Side-chain choices for an antibody against a DUF433 protein

How can an antibody cover a surface that mixes oily side chains with charged groups and loop backbone? Burying the oily parts is favorable, but polar atoms that lose their water need new partners. This is the problem posed by the target, a bacterial DUF433 domain-containing protein.

Target sequence: MIESRTLEGLISKDPQIHNGRPTIAGTGNTVRAIAIMYKQGLTPEEITVELPLSLAQVYAALTYYHLNTDEIEADIRRDSEAELKEKYGRSING

Starting antibody Fv: VH: QVQLVQSGAEVKKPGASVKVSCKAFGYTDTSRAIHWVRQAPGQGLEWVGWIILAGGDTNYAQKFQGRVTMTRDTSISTAYMELSRLRSDDTAVYYCARVISSGPSRLIWGQGTMVTVSS VL: DIQMTQSPSSVSASVGDRVTIACRASESINIKLNWYQQRPGKAPQLLIYAASSLASGVPSRFSGSGSGTDFTLTINSLQPEDFATYYCQQAANETTTFGGGTKLEIK

Computed backbone of the complex, before any changes:
């Protein structure tokens, strides 16, 4: 018997994995990583080559990104600000 | 042409750490993953993990969780892999690799870095 | 995780021969299988991805087939540069694994 798959649970947040960042469930692949590749022009098919993932997993990450763009972009900015602070020793207000 | 150049061979004692670098020349697209794969002498290939230079995101094989750290410096297009608490079975050639084209995929590999762990 | 078994572990052949190398996955990986060639002292090179698609610049004498659990790399009319070790790799999940390799030696 083949059961229909649902979209529920394809993306997870686990405090023990990447500091609770949204990831493709059951993997260490963050939505943030997928979004960065997408924004640089990689197709979903090309992303599955870069990271060994299914197309369903890639589309789930991209769907999460588009539904939660502010969250993901803020996370990207936070890491950039922290990196600059460490390098130059200054607080950087975004 | 895209080229990956790795740091030189290392000899380490058990318990030490090693940090291998992988510098990209010719194409500096930081959105792509740099994969690390190792090969013990006379053995097959073993995936270690990947890093994306642009965001610094990483993913490690379960076997290496807790002992491997991958970092990057985007200003010099360089990825790093550090493996800690070395033991003799970590002796291997460590390769970095990346995909460089769309369509039919093409991988470019670094020349490899021999890491020898011996008492 | 998904284990990859290659056979044979080595094969001796002459220039002009046809050689077939097998790779079996412990569970279905659909067509998510890559083949690599590695010459002594060199880094591996991608030959085939998605079970049957030739990578850029790979001669047409190389071909791949299979799906699910059973996969084959075929080299038609061996050339001197084809004597190398060949690896399969499953790319179906993030714990991607390689087969043990098949060494192709000149007879």

Residues are numbered sequentially along each chain, not by an antibody scheme. All structures and shifts in binding are computed predictions, unconfirmed by experiment. Each candidate is built from and compared with the incumbent, the best design so far.

1. Heavy-chain S31 rests against target Q40, and heavy-chain I52 against target A33 and M37. What does heavy-chain S31F/I52L do? Result: The model rates binding less likely. It gives no reliable pose, so crowding by phenylalanine is only a possibility.

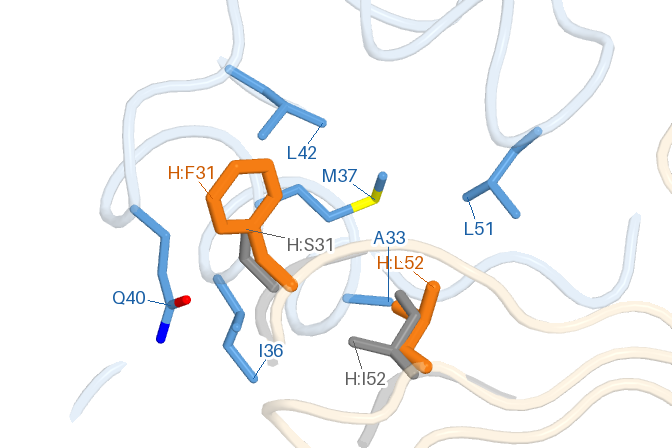
Heavy-chain S31F/I52L near target A33, M37 and Q40, with old side chains gray, new ones orange and target residues blue. Here and below, any dashes link polar atoms that lie close in one sampled model; the text goes by what most predictions agree on, which may be fewer bonds.

2. The backbone of heavy-chain T58 hydrogen-bonds to target H18, while light-chain A91 grazes target P52. How does heavy-chain T58S/light-chain A91G fare? Result: Binding is predicted to be less likely, and the start remains the incumbent. Each swap removes a methyl group, but without a dependable structure neither can be blamed.

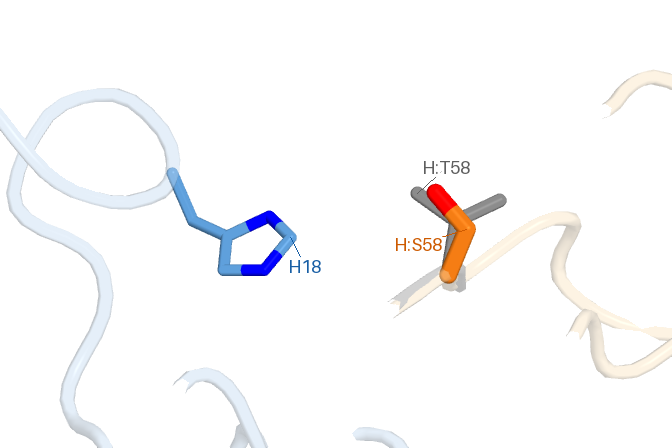
Heavy-chain T58S beside target H18.

3. Light-chain E94, in CDR-L3, contacts target T27 and hydrogen-bonds to target N29 and the G28 backbone. What follows from light-chain E94G? Result: This candidate is more likely to bind, by the model, and becomes the incumbent. Glycine forms a backbone-to-backbone hydrogen bond with target P52, and light-chain A91 settles against that proline. Losing the side chain probably lets the loop fit closer.

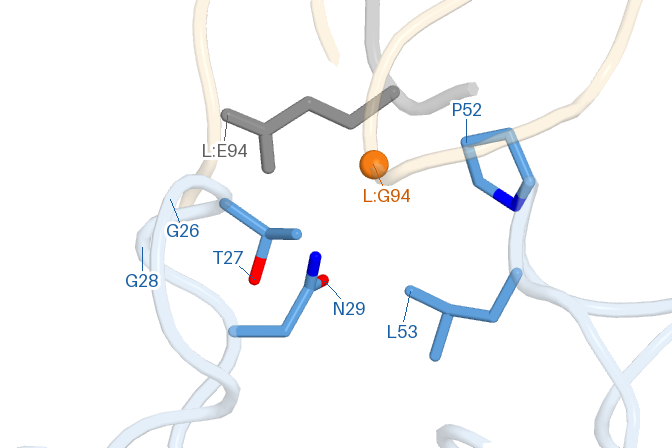
Light-chain E94G among target T27, G28, N29 and P52.

4. Light-chain K32, in CDR-L1, hydrogen-bonds to the backbone of target T48 and L53, and light-chain G94 to that of target P52. What about light-chain K32V/G94Y? Result: Predicted binding is far less likely. The pose is uncertain, but valine cannot supply lysine's bonds, and tyrosine may not fit.

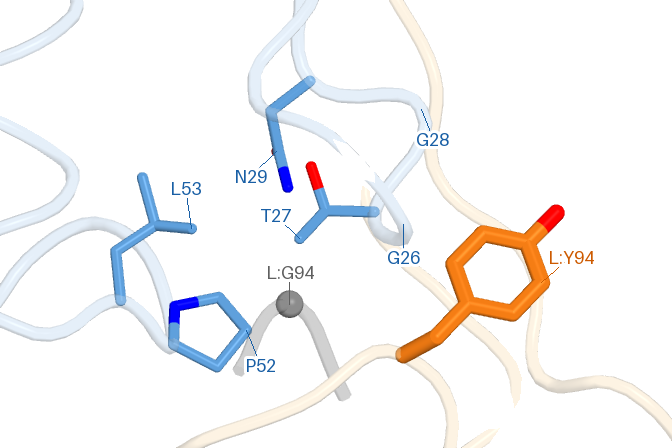
Light-chain G94Y, overlaid on the earlier pose, near target N29 and P52.

5. Heavy-chain R32 lies against target L42 and E50, and heavy-chain S101, in CDR-H3, against target E46. How does heavy-chain R32W/S101R compare? Result: The model finds it less likely to bind and cannot place it confidently. Removing a positive charge beside target E50 is one plausible cost.

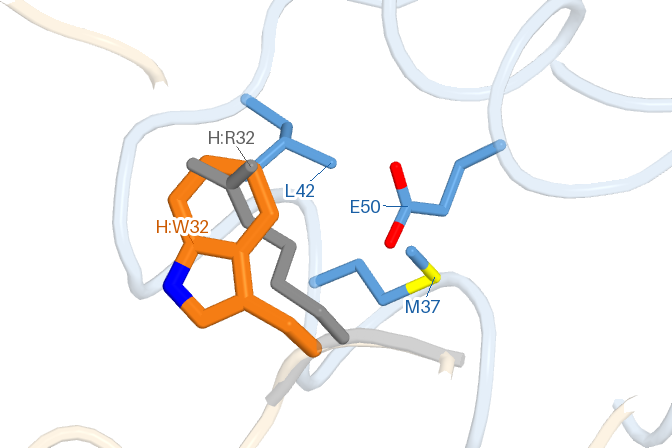
Heavy-chain R32W near target M37, L42 and E50.

6. Heavy-chain S105 brushes target V49, while light-chain K32 bonds to the target backbone. What does heavy-chain S105R/light-chain K32L bring? Result: Binding is less likely in the model. Arginine packs against target V49, but leucine only skims target L53 and S54, and heavy-chain T74 loses its bond to target E83. The missing hydrogen bonds may outweigh the added packing.

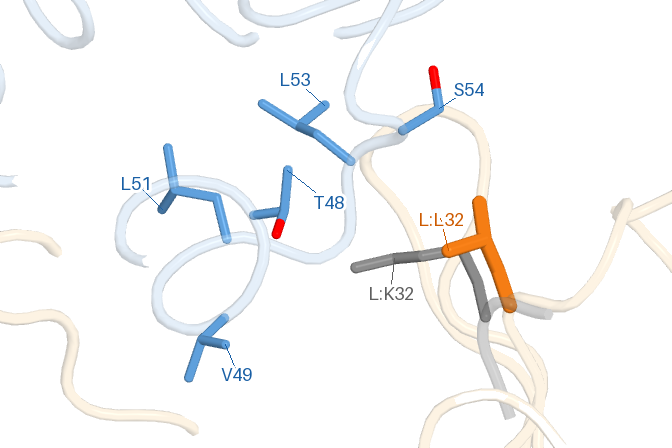
Light-chain K32L near target T48, L53 and S54.

7. Heavy-chain S101 contacts target E46, and light-chain K32 reaches the backbone of target T48 and L53. What happens with heavy-chain S101Y/light-chain K32T? Result: It is computed to be less likely to bind, with no settled pose. Threonine is polar but may be too short to replace lysine, though tyrosine could also contribute.

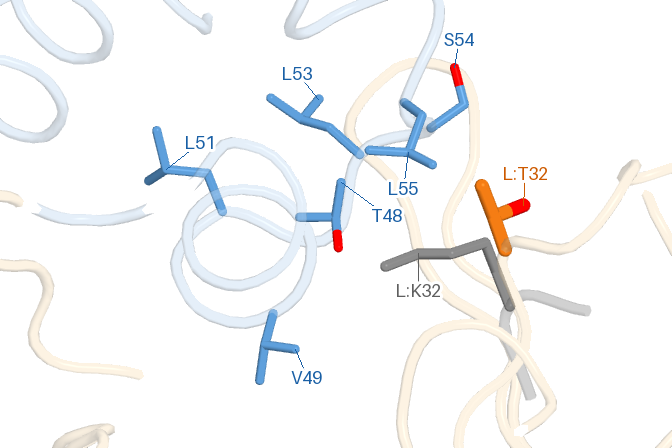
Light-chain K32T near target T48 and L53.

8. In CDR-H1, heavy-chain S31 touches target Q40, and the heavy-chain A33 backbone bonds to target E50. Does heavy-chain S31T/A33V shift the balance? Result: Modelled binding is about as likely as before, so the incumbent stays. Valine meets target E50 and L51, and heavy-chain I52 gains target L51, but threonine finds no lasting partner. Hydrogen bonds from heavy-chain positions 33, 35, 55 and 74 disappear, perhaps cancelling the gains.

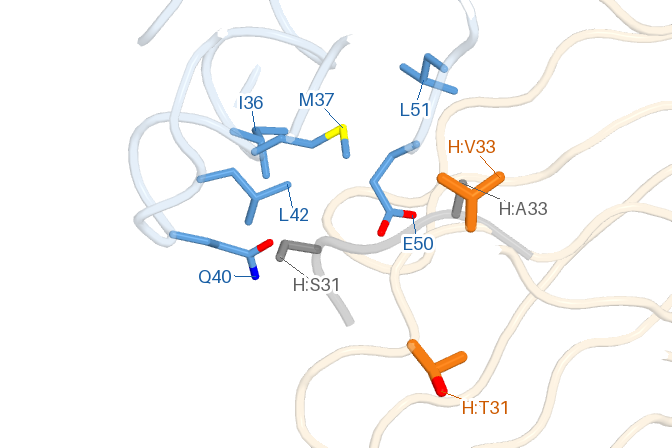
Heavy-chain S31T/A33V near target Q40, E50 and L51.

9. Heavy-chain S101 sits against target E46. What does heavy-chain S101R do alone? Result: The predicted chance of binding is essentially unchanged, and the swap is not kept. A salt bridge to target E46 forms, possibly offset by heavy-chain V99 losing contact with target E50. This points to heavy-chain R32W as the likelier liability in candidate 5.

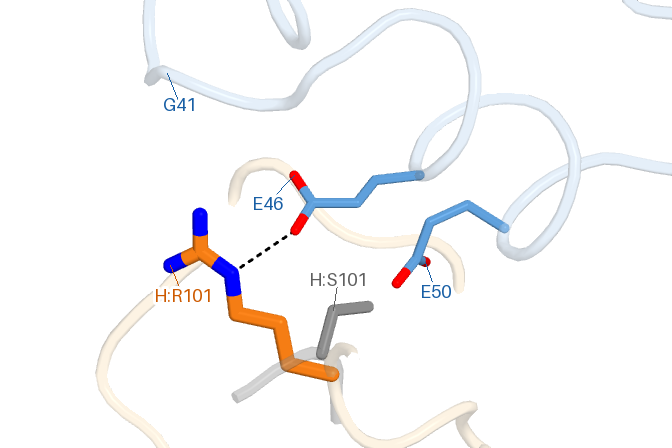
Heavy-chain S101R near target E46 and E50.

10. Heavy-chain A33 hydrogen-bonds through its backbone to target E50. How does heavy-chain A33P fare? Result: The model makes binding more likely, and the swap is carried forward. Proline, which lacks a backbone NH, trades that bond for packing against target E50 and L51. Heavy-chain D29 and R32 gain bonds to target Q40, although CDR-H2 loses some contacts. Valine reached the same partners without benefit, so the ring may help by setting the loop's shape.

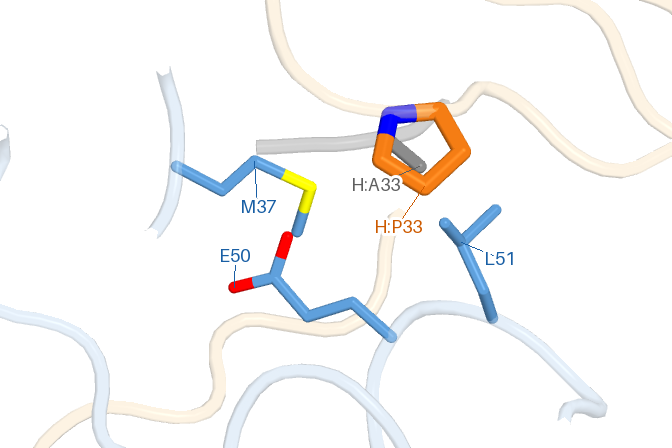
Heavy-chain A33P near target M37, E50 and L51.

11. Heavy-chain S101 now touches target V49 and hydrogen-bonds to target E46 and E50, while light-chain G94 bonds to target P52. What about heavy-chain S101K/light-chain G94F? Result: This candidate is far less likely to bind, by the model, and has no trustworthy pose. As in candidate 4, an aromatic ring may crowd CDR-L3, but lysine could also disrupt serine's bonds.

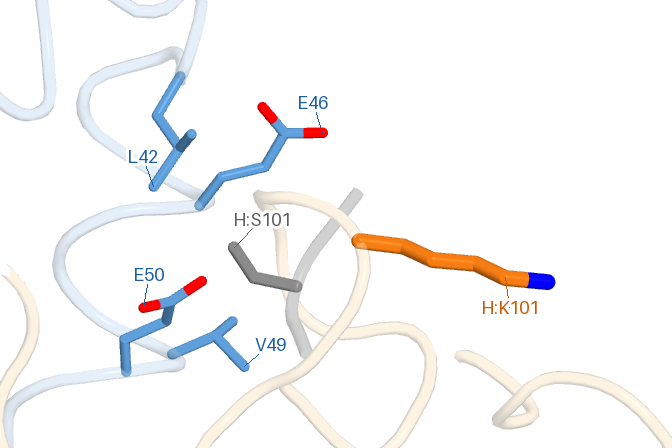
Heavy-chain S101K, overlaid on the earlier pose, near target E46, V49 and E50.

12. Heavy-chain S31 now only grazes target I36, M37 and Q40, as heavy-chain I52 does target A33 and L51. What comes of heavy-chain S31A/I52L? Result: Binding is predicted to be more likely, giving a new incumbent. Alanine rests on target Q40, and leucine against target A33, I36 and M37. Heavy-chain W50 and G55 gain hydrogen bonds, while those to target Q40 vanish. Leucine's shape may suit this hydrophobic helix face, although neither swap is tested alone.

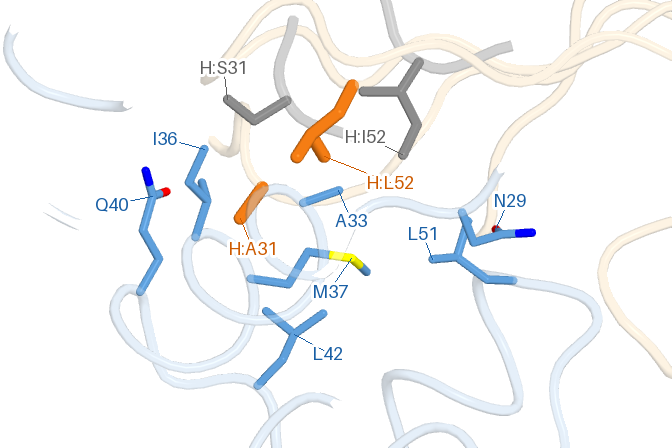
Heavy-chain S31A/I52L near target A33, I36, M37 and Q40.

13. Heavy-chain T58 bonds through its backbone to target H18, and light-chain T96 lightly touches target P52. How does heavy-chain T58S/light-chain T96I compare? Result: The model judges it more likely to bind, and both swaps are kept. Serine preserves the backbone bond and isoleucine packs against the proline, though light-chain G94 loses a bond to target N29. The added nonpolar contact plausibly helps, but the pair shares the credit.

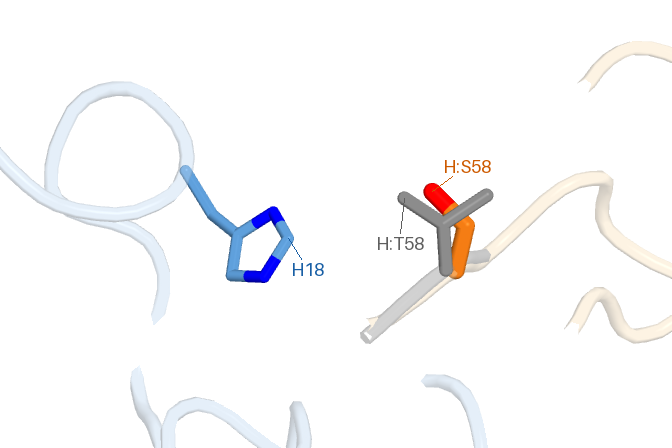
Heavy-chain T58S next to target H18.

14. Heavy-chain R32 touches target L42 and forms a salt bridge with target E50, while heavy-chain L52 covers target A33, I36 and M37. What does heavy-chain R32N/L52W do? Result: Computed binding becomes far less likely. No clear pose emerges, but asparagine lacks the charge for the bridge, and tryptophan may be too bulky.

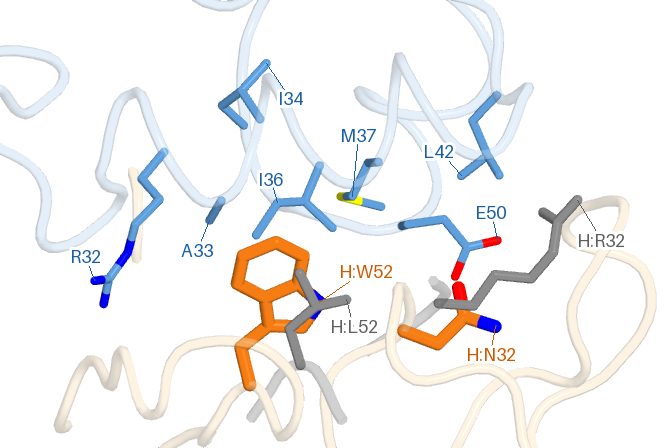
Heavy-chain R32N/L52W near target I36, M37, L42 and E50.

15. Heavy-chain W50 bonds to target N29 and lies across target N29, A33 and L51, while light-chain K32 holds the target backbone. What follows from heavy-chain W50V/light-chain K32L? Result: By the model, this candidate is far less likely to bind. Valine retains only target L51, leucine has no stable contact, and heavy-chain L52 slips from target I36 and M37. New packing by heavy-chain S101 apparently cannot offset losses on both chains.

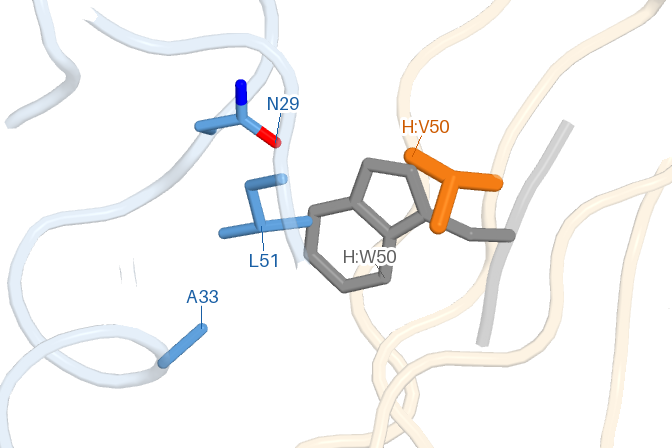
Heavy-chain W50V near target N29, A33 and L51.

16. Heavy-chain N59, in CDR-H2, bonds to the backbone of target T27 and touches target G28. How does heavy-chain N59Y fare? Result: Binding is less likely in the model. Tyrosine lies against both residues without that bond, and heavy-chain W50 loses its bond to target N29. This loop seems to favor a compact polar partner.

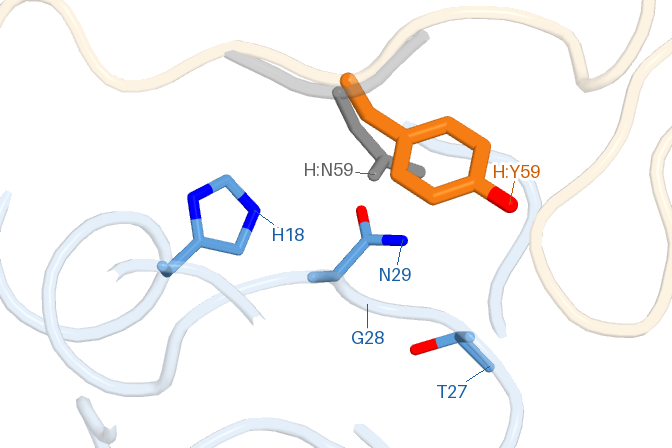
Heavy-chain N59Y near target T27, G28 and N29.

The best design is candidate 13, predicted to be far more likely to bind than the start. It carries heavy-chain S31A/A33P/I52L/T58S and light-chain E94G/T96I.

Final sequence: VH: QVQLVQSGAEVKKPGASVKVSCKAFGYTDTARPIHWVRQAPGQGLEWVGWILLAGGDSNYAQKFQGRVTMTRDTSISTAYMELSRLRSDDTAVYYCARVISSGPSRLIWGQGTMVTVSS VL: DIQMTQSPSSVSASVGDRVTIACRASESINIKLNWYQQRPGKAPQLLIYAASSLASGVPSRFSGSGSGTDFTLTINSLQPEDFATYYCQQAANGTITFGGGTKLEIK

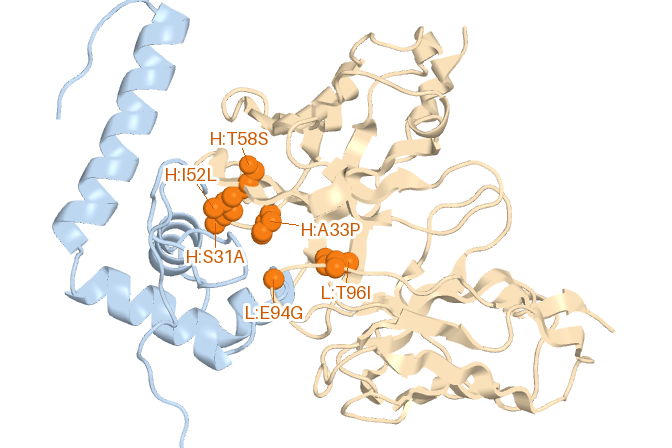
The final complex, with the target pale blue, the binder pale orange and side chains that differ from the start as orange spheres.

What does this target want? The predictions favor a fitted nonpolar center, with heavy-chain P33, W50 and L52 over target A33, I36, M37 and L51, and a small residue at heavy-chain 31. Around target P52, they favor light-chain G94 for backbone contact, with light-chain A91 and I96 for packing.

The favored design surrounds this center with polar partners. Heavy-chain R32, D57, R72 and D73 pair with target E50, R32, E83 and K87 respectively, although the last three pairs go untested. Light-chain K32 and heavy-chain H35 and N59 bond to the target backbone.

The predictions discourage tyrosine at heavy-chain 59. On the less certain evidence of paired swaps, they also discourage aromatics at light-chain 94 or heavy-chain 31, 32 and 52, shrinking heavy-chain W50, and replacing light-chain K32 with a shorter, uncharged side chain.